Recognition of 1-deoxy-D-xylulose 5-phosphate synthase by a nanobody

A site that mixes hydrocarbon with acids and amides sets a binder two tasks at once: covering the nonpolar surface, and supplying partners for the polar groups that lose water in the process. Such a site lies on 1-deoxy-D-xylulose 5-phosphate synthase from Lactobacillales, addressed here by a 113-residue nanobody. All structures and effects on binding described here are computed rather than measured.

Target sequence: MTQKGSKVAIFGLGNFYALAEEVAKELADKHGITATIVNPKFITGLDEELLDSLAVEHQLVVTLEDGVLEGGYGQMVASYLGDHDLKVQNYGVEKAFHDRYNAQELLAENGISVENIVNNILKNVD

Starting nanobody: QVQLQESGGGLVQAGGSLRLSCAASGNISSLGLMGWYRQAPGKEREFVAAIWGDGSTSYADSVKGRFTISRDNAKNTVYLQMNSLKPEDTAVYYCASLFYNYWGQGTQVTVSS

The two are predicted to dock like this:
């Protein structure tokens, strides 16, 4: 956990940790929300103690990963939290097409921008 | 607000080189995923190069081996080194912060034969 906050916890994996920081900064600067930020770069599985602890002060978990969503970290988090009173939003990209793809189009097709992610967070927290 | 300012464009003869710079300023904590795009008159904007936060890069096929994207995080600046320039490289070149979908004003590159 690189920052402790409330309402939303943002897990930034790999290259998308920078995206997690930018989303958190926008939430703080424009919306008065101090998000929890997690970089699970050394985790081979779920940190269940951390995830359980989030339910106390948080309403939403967001995962940002630079890989496909199917079978990825975000789906494992959503599965673990399935009986918790926490919402989960997962963002990722289709890795099979990255070598020749216009990065702007790839991000847009997957709803990945600071503005869109912040808007989706705001719809799901008080 | 994030601001991106390109510089380094100009007129150059075919076979020559230019280095473009993109300075980011404003309320930004890191550069994240940055890219260079270009648009020739009457054409759609096309991808040129991108650089990820970990330093990994991708290039359009038309520029591979001739162009190099790099970053200096301490200066919040991204560069495009363009070598072996061709007339078809003539375009306005735009820098973009792709996580924000925010774009610079562009810098003109003109390659004469």

Numbering runs sequentially along each chain, not by an antibody convention. At the outset, the binder's CDR3 lays F99 against target F16, A18, L19 and L107, while binder Y100 hydrogen-bonds to target E22. CDR1 also reaches E22, CDR2 meets target N15, and framework residues Y37, F47 and W103 cover target N102 and Q104. A script chooses the replacements, all in the binder. Each mutant is compared with the parent sequence, the best design up to that point.

1. The G32K/L33Y mutant's predicted affinity sinks far below the parent's. In CDR1, G32 grazes target A18 and L33 rests on target L107. Both replacements add bulk and polarity beside nonpolar surface, so crowding is plausible, but the mutant has no reliable pose in which to check this. The parent stays.

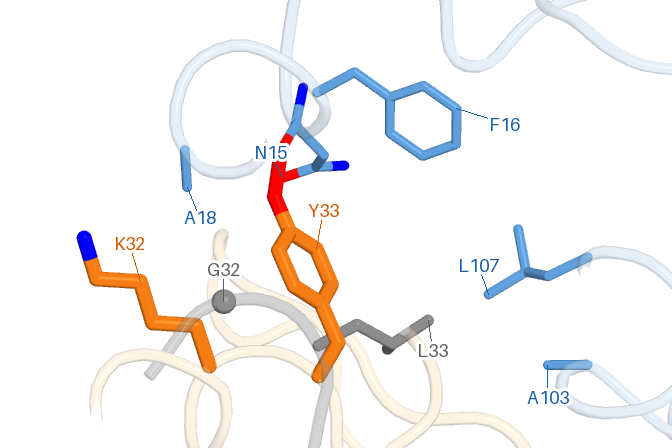
G32K/L33Y near target A18 and L107, with old side chains gray, new ones orange and target residues blue. Only one of the repeated predictions is pictured each time, with dashes for its possible hydrogen bonds; a bond that most other predictions lack is treated as absent in the text.

2. For L98W/Y100R in CDR3, the computed outcome is negative for binding. Parent L98 lies against target Q104, and Y100 both bonds to target E22 and covers E22 and V114. Arginine might seem a natural partner for glutamate, but it gives up the ring, while tryptophan needs more room than leucine. No dependable pose emerges, and neither replacement is kept.

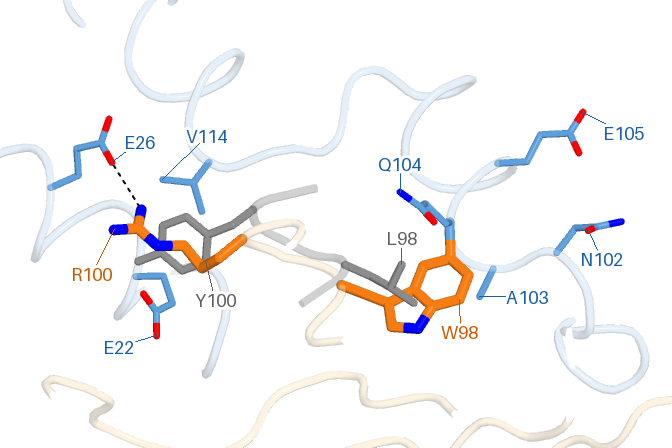
L98W/Y100R with target E22, Q104 and V114.

3. N27I/Y100H is predicted to enhance binding. In CDR1, N27 had hydrogen-bonded to target K25 and D29, whereas I27 makes no lasting contact. H100 preserves the tyrosine's bond to target E22 and its packing on E22 and V114, so a smaller polar ring evidently serves here. These contacts do not explain the gain, though they suggest that the N27 bonds are dispensable. The mutant becomes the parent sequence.

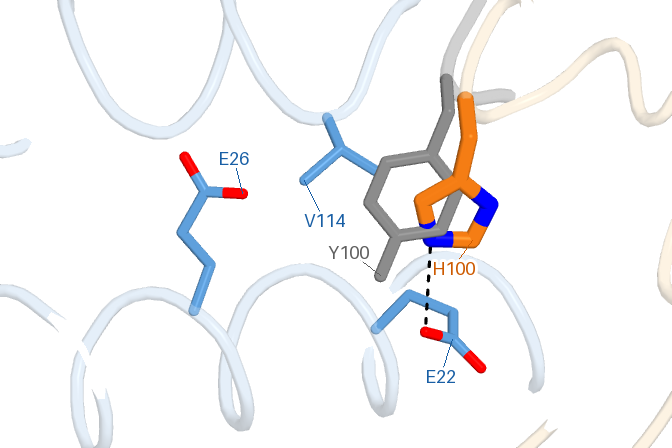
Y100H with target E22, E26 and V114.

4. The modelled fit of S29V/S30N to the target is likely far worse than the parent's. In the current parent these CDR1 serines only brush the target helix, S29 at E21 and E22, and S30 at A18 and E22. The mutant cannot be placed with confidence, and such light contacts offer little explanation for so large a loss. Both serines remain.

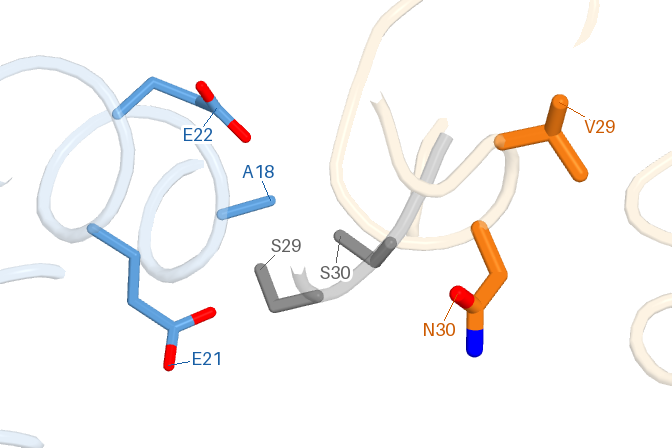
S29V/S30N overlaid on the parent's pose, beside target A18, E21 and E22.

5. Predicted affinity for S29R/S58Y/F99L falls well below the parent's. S29 and the CDR2 residue S58 are peripheral, the latter just reaching target Y101. F99, however, packs against target F16, A18, L19 and L107 and shares a main-chain hydrogen bond with target V114. Leucine may fill this hollow less well than a flat ring, although three replacements and no trustworthy pose leave the cause open. The mutant is discarded.

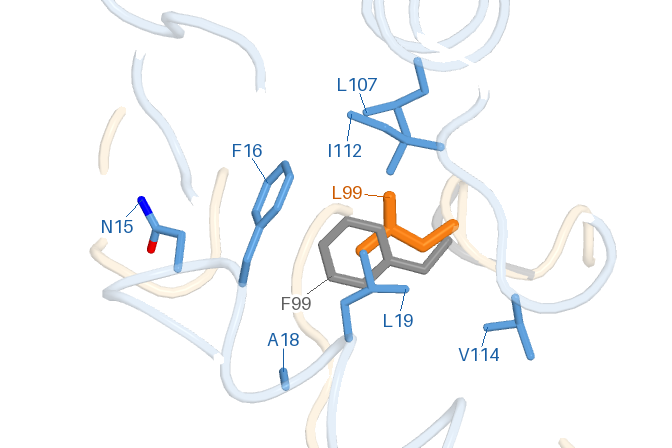
F99L overlaid on the parent's pose, among target F16, A18, L19, L107 and V114.

6. The computed result for S30A/L98W is strongly negative for binding. S30A removes a hydroxyl that scarcely meets the target, while L98W enlarges a side chain now seated against target A103 and Q104. As in mutant 2, which also carries W98, the pose is uncertain. This suggests that the indole fits poorly, though it is never tested alone. The parent is unchanged.

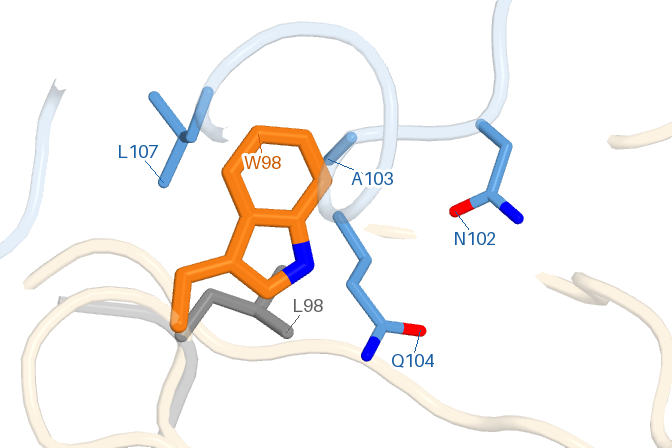
L98W overlaid on the parent's pose, near target A103, Q104 and L107.

7. S30F/W52T/Y59H is expected to reduce binding. In CDR2, W52 spans target N15 and F16, but T52 reaches only N15, and nearby binder D54 loses its backbone bond and packing with N15. F30 finds no stable partner, and H59 merely grazes target D99. Binder D61 gains packing on target R100, and binder K64 a salt bridge to target D99, but these apparently fail to offset the looser hold around N15. The mutant is not kept.

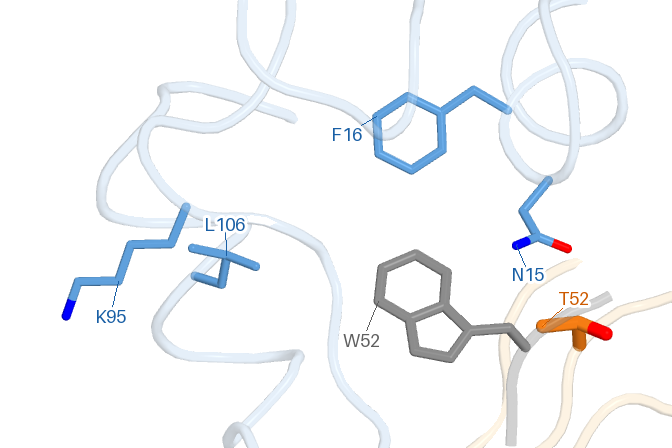
W52T with target N15 and F16.

8. Against the target, S29A/S56N/F99P likely fares much worse than the parent in the prediction, with no settled pose. S29 makes only glancing contact, and S56 in CDR2 has no regular partner. Proline at 99 removes the ring from the nonpolar hollow and lacks a backbone NH, which could also disturb the main-chain pairing with target V114. It is the likeliest culprit, and the parent stands.

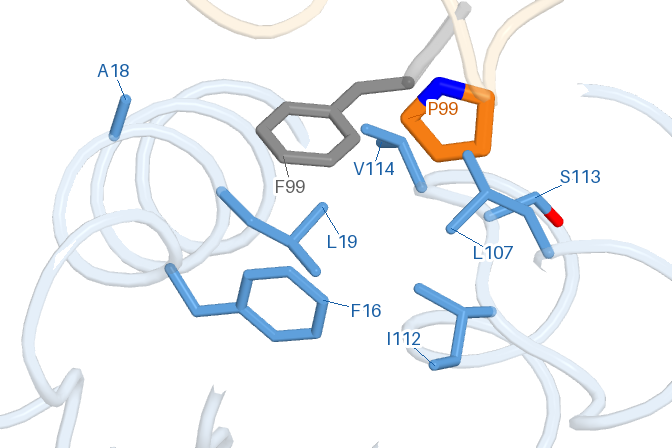
F99P overlaid on the parent's pose, near target F16, L19, L107 and V114.

9. The Y59F/F99T mutant's computed affinity drops far beneath the parent's. Y59 has no consistent target contact, so suspicion falls on position 99. Threonine is short, branched and polar, and could hardly span target F16, A18, L19 and L107 as phenylalanine does. No reliable pose is available to confirm this, and both replacements are dropped.

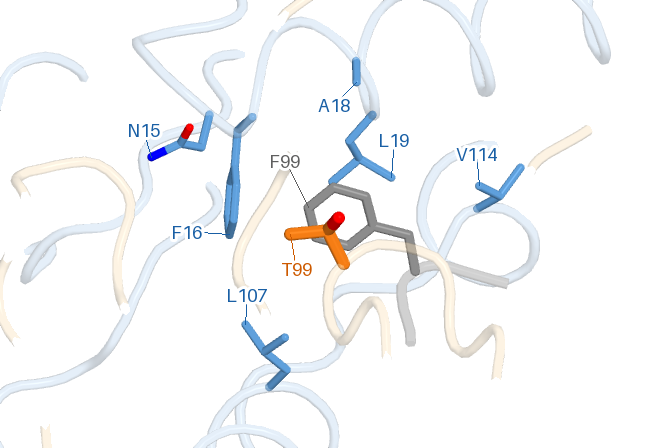
F99T among target F16, A18, L19 and L107.

10. For S29P/D54F, the computed outcome is sharply negative for binding. Parent D54 lies against target N15 and hydrogen-bonds to it through both side chain and backbone. Phenylalanine cannot supply the side-chain bond, and proline may separately constrain CDR1 beside target E21 and E22. The mutant finds no convincing placement, and the parent is retained.

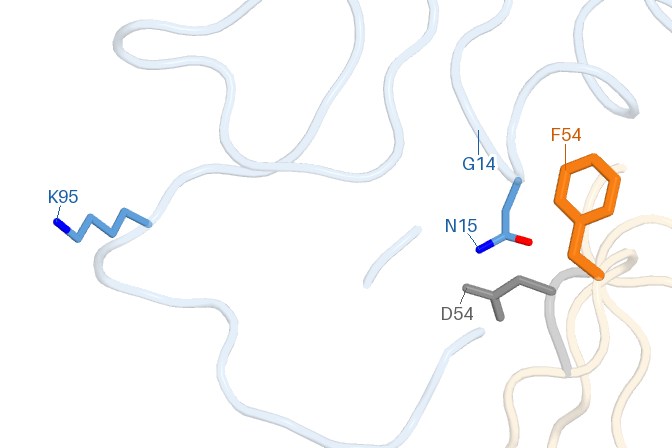
D54F with target G14, N15 and K95.

11. G32N/D54I/L98D is predicted to reduce binding greatly. N32 adds an amide where glycine skims target A18, I54 removes the carboxylate that pairs with target N15, and D98 puts a charge where leucine covers target A103 and Q104. Burying an unpaired charge is generally costly, but with the pose unresolved any of the three could be responsible. None is carried forward.

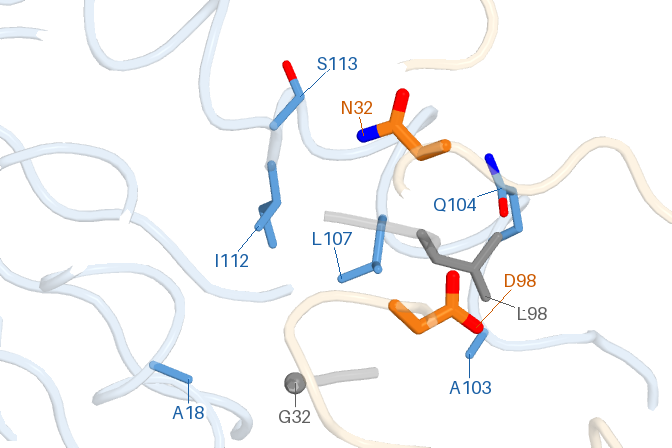
G32N/L98D near target A18, A103, Q104 and L107.

12. The modelled fit of S29D/L33G/D54Y is likely far poorer than the parent's. D29 would bring negative charge toward target E21 and E22, G33 deletes the side chain resting on target L107, and Y54 puts a large ring in place of the compact partner of target N15. Each is a plausible liability, and no firm pose distinguishes among them. The parent stays.

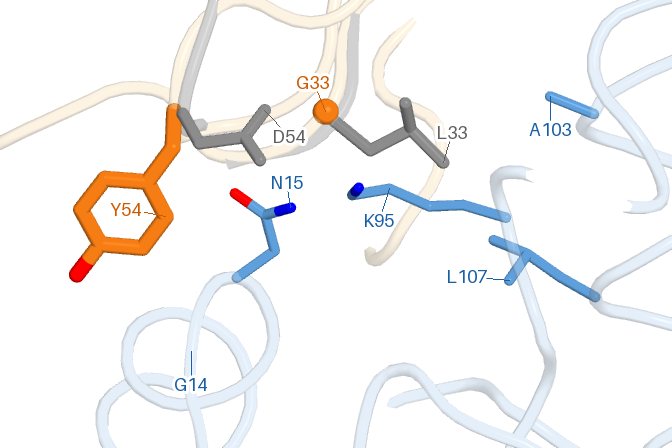
L33G/D54Y overlaid on the parent's pose, near target N15 and L107.

13. Predicted affinity for W52I/G53L/S56F sinks far below the parent's. All three replacements lie in CDR2, where W52 covers target N15 and F16, G53 just meets N15, and S56 stays clear of the target. Losing the indole while giving glycine a bulky side chain may reshape the turn that holds N15, though the pose is too uncertain to say. The mutant is set aside.

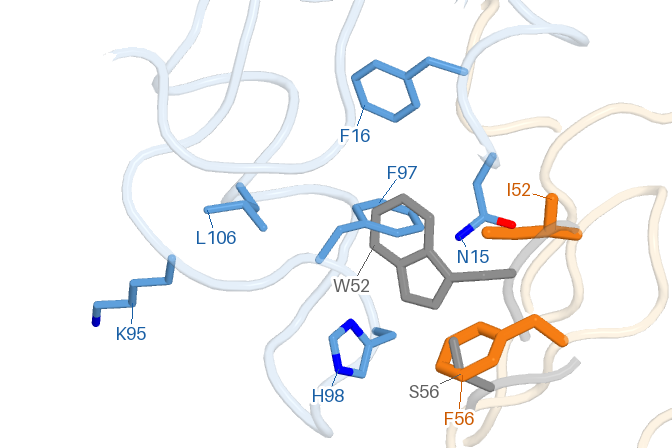
W52I/S56F with target N15, F16, F97 and H98.

14. The computed effect of S56W/S58K on binding is negative. W56, like the serine before it, makes no persistent contact. K58 packs on target D99 and Y101, where serine only brushed Y101, but forms no salt bridge with the aspartate. The added contact does not account for the loss, and both serines are kept.

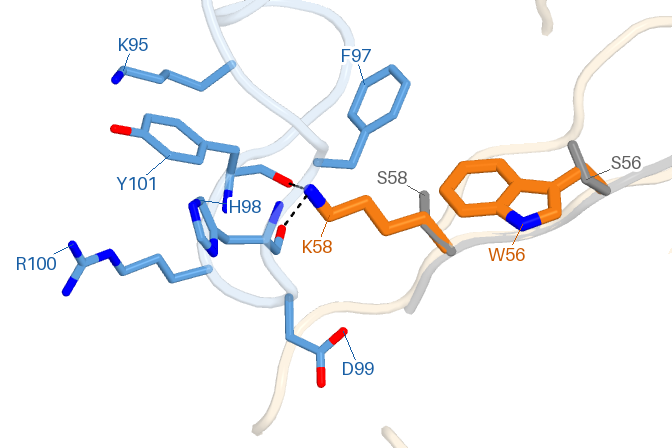
S56W/S58K beside target H98, D99, R100 and Y101.

15. S56Y/H100K is expected to weaken binding. Y56 stays out of steady contact. K100 still lies on target V114 but loses histidine's hydrogen bond and packing with target E22, against which binder F99 now rests. Together with mutant 2, this suggests that E22 is better served by a polar ring than by a flexible cation, although each mutant carries a second replacement. H100 remains.

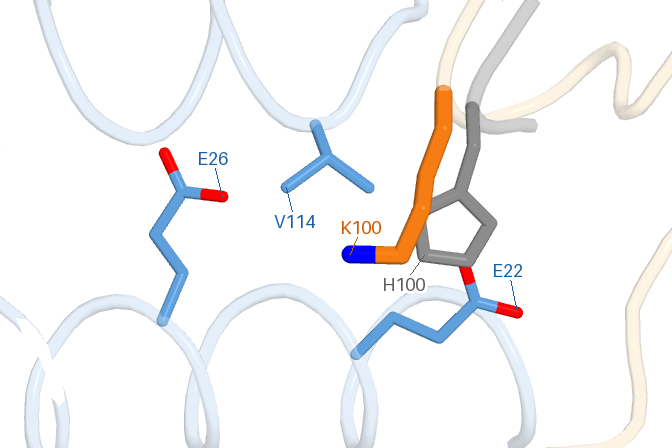
H100K with target E22, E26 and V114.

16. In the prediction, S29E/D54E/L98A likely fits the target much less well than the parent and adopts no clear pose. E29 could be repelled by target E21 and E22, and A98 would cover less of target A103 and Q104. E54 keeps the charge of aspartate, but its extra methylene may misplace the carboxylate at target N15. The three effects cannot be separated, and the parent is retained.

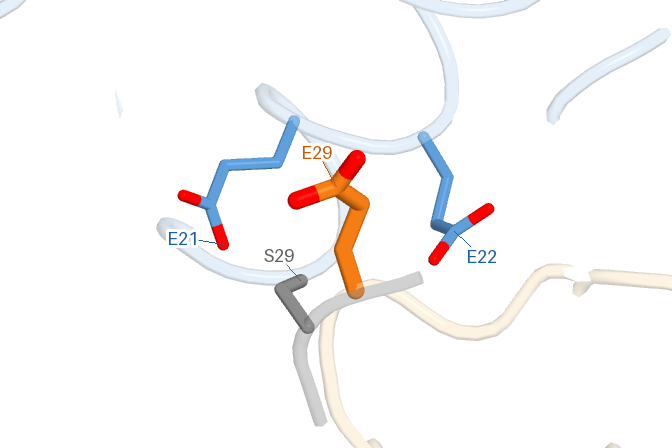
S29E overlaid on the parent's pose, beside target E21 and E22.

17. The S29R/S58N mutant's predicted affinity rises above the parent's. Two marginal serines give way to residues with definite partners. R29 packs on target E21, forms a salt bridge with it, and bonds through its backbone to target E22. N58 hydrogen-bonds to the backbone of target H98 and Y101 and packs on target H98 and D99, an amide being well suited to exposed peptide groups. Either may supply the gain, and the failure of mutant 5 now points to S58Y or F99L more than to R29. This mutant becomes the parent sequence.

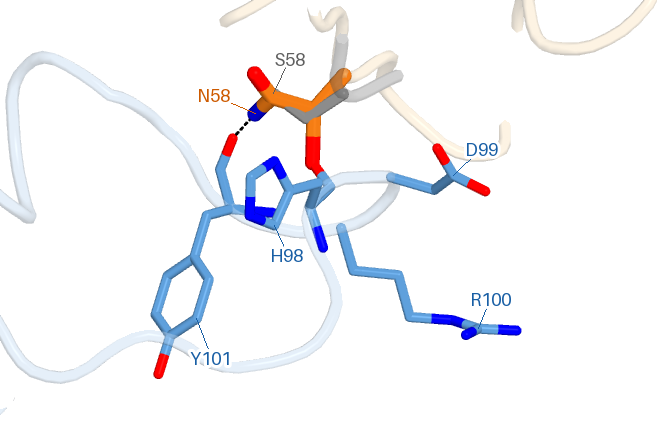
S58N with target H98, D99, R100 and Y101.

18. For R29F/G32S/F99Y, the computed outcome is positive for binding. Y99 keeps the packing on target F16, A18, L19 and L107 and the main-chain bond to target V114, and adds a hydrogen bond to the backbone of target N15. Neither F29 nor S32 holds a steady contact, so the salt bridge goes, while binder I28 gains packing on target E21. Binder L33, W52 and L98 also lose their packing on target L107, F16 and A103, respectively. A hydroxyl anchoring the well-fitted ring is an attractive explanation, but it is not isolated. All three replacements are kept.

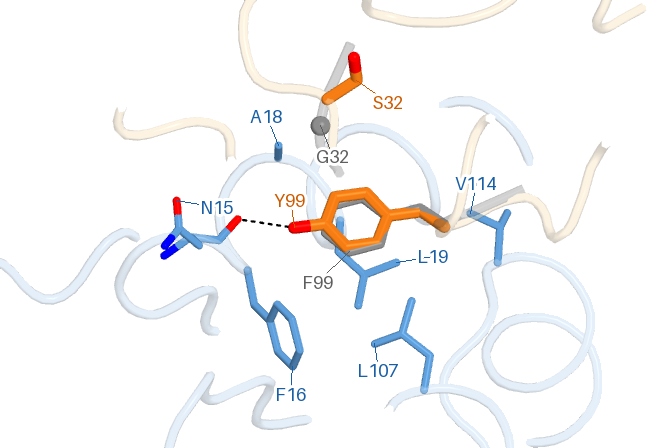
G32S/F99Y among target N15, F16, A18, L19, L107 and V114.

Mutant 18 is the best design overall, with a confidently modelled interface and predicted binding far better than at the start. Relative to the starting nanobody it carries N27I/S29F/G32S/S58N/F99Y/Y100H.

Final nanobody: QVQLQESGGGLVQAGGSLRLSCAASGIIFSLSLMGWYRQAPGKEREFVAAIWGDGSTNYADSVKGRFTISRDNAKNTVYLQMNSLKPEDTAVYYCASLYHNYWGQGTQVTVSS

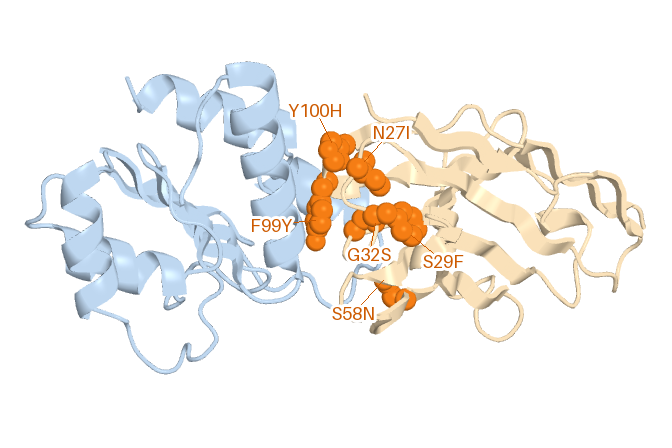
The final complex, with the target pale blue, the binder pale orange and side chains that differ from the start as orange spheres.

The predictions favor an aromatic ring at binder position 99, filling the hollow of target F16, A18, L19 and L107 while its backbone pairs with target V114. Tyrosine there can also bond to the backbone of target N15. Binder position 100 suits a polar ring, histidine in the best design, that bonds to target E22 and covers V114. Target N15 is held by binder W52, G53 and D54, and a short amide at binder 58 reaches the backbone of target Y101. Binder L98, with the untested framework residues Y37, F47 and W103, covers the stretch from target Y101 to Q104. In CDR1, I28 lies along target E21, E22 and K25, and neither the N27 hydrogen bonds nor a salt bridge from position 29 appears essential.

Since every mutant combines replacements, the cautions are inferences. In the binder, the predictions disfavor nonaromatic residues at 99, lysine or arginine at 100, and departures from L33, W52, D54 or L98. They also weigh against acids at 29, side chains larger than serine at 32, and aromatic bulk at 56, which finds nothing on the target to hold.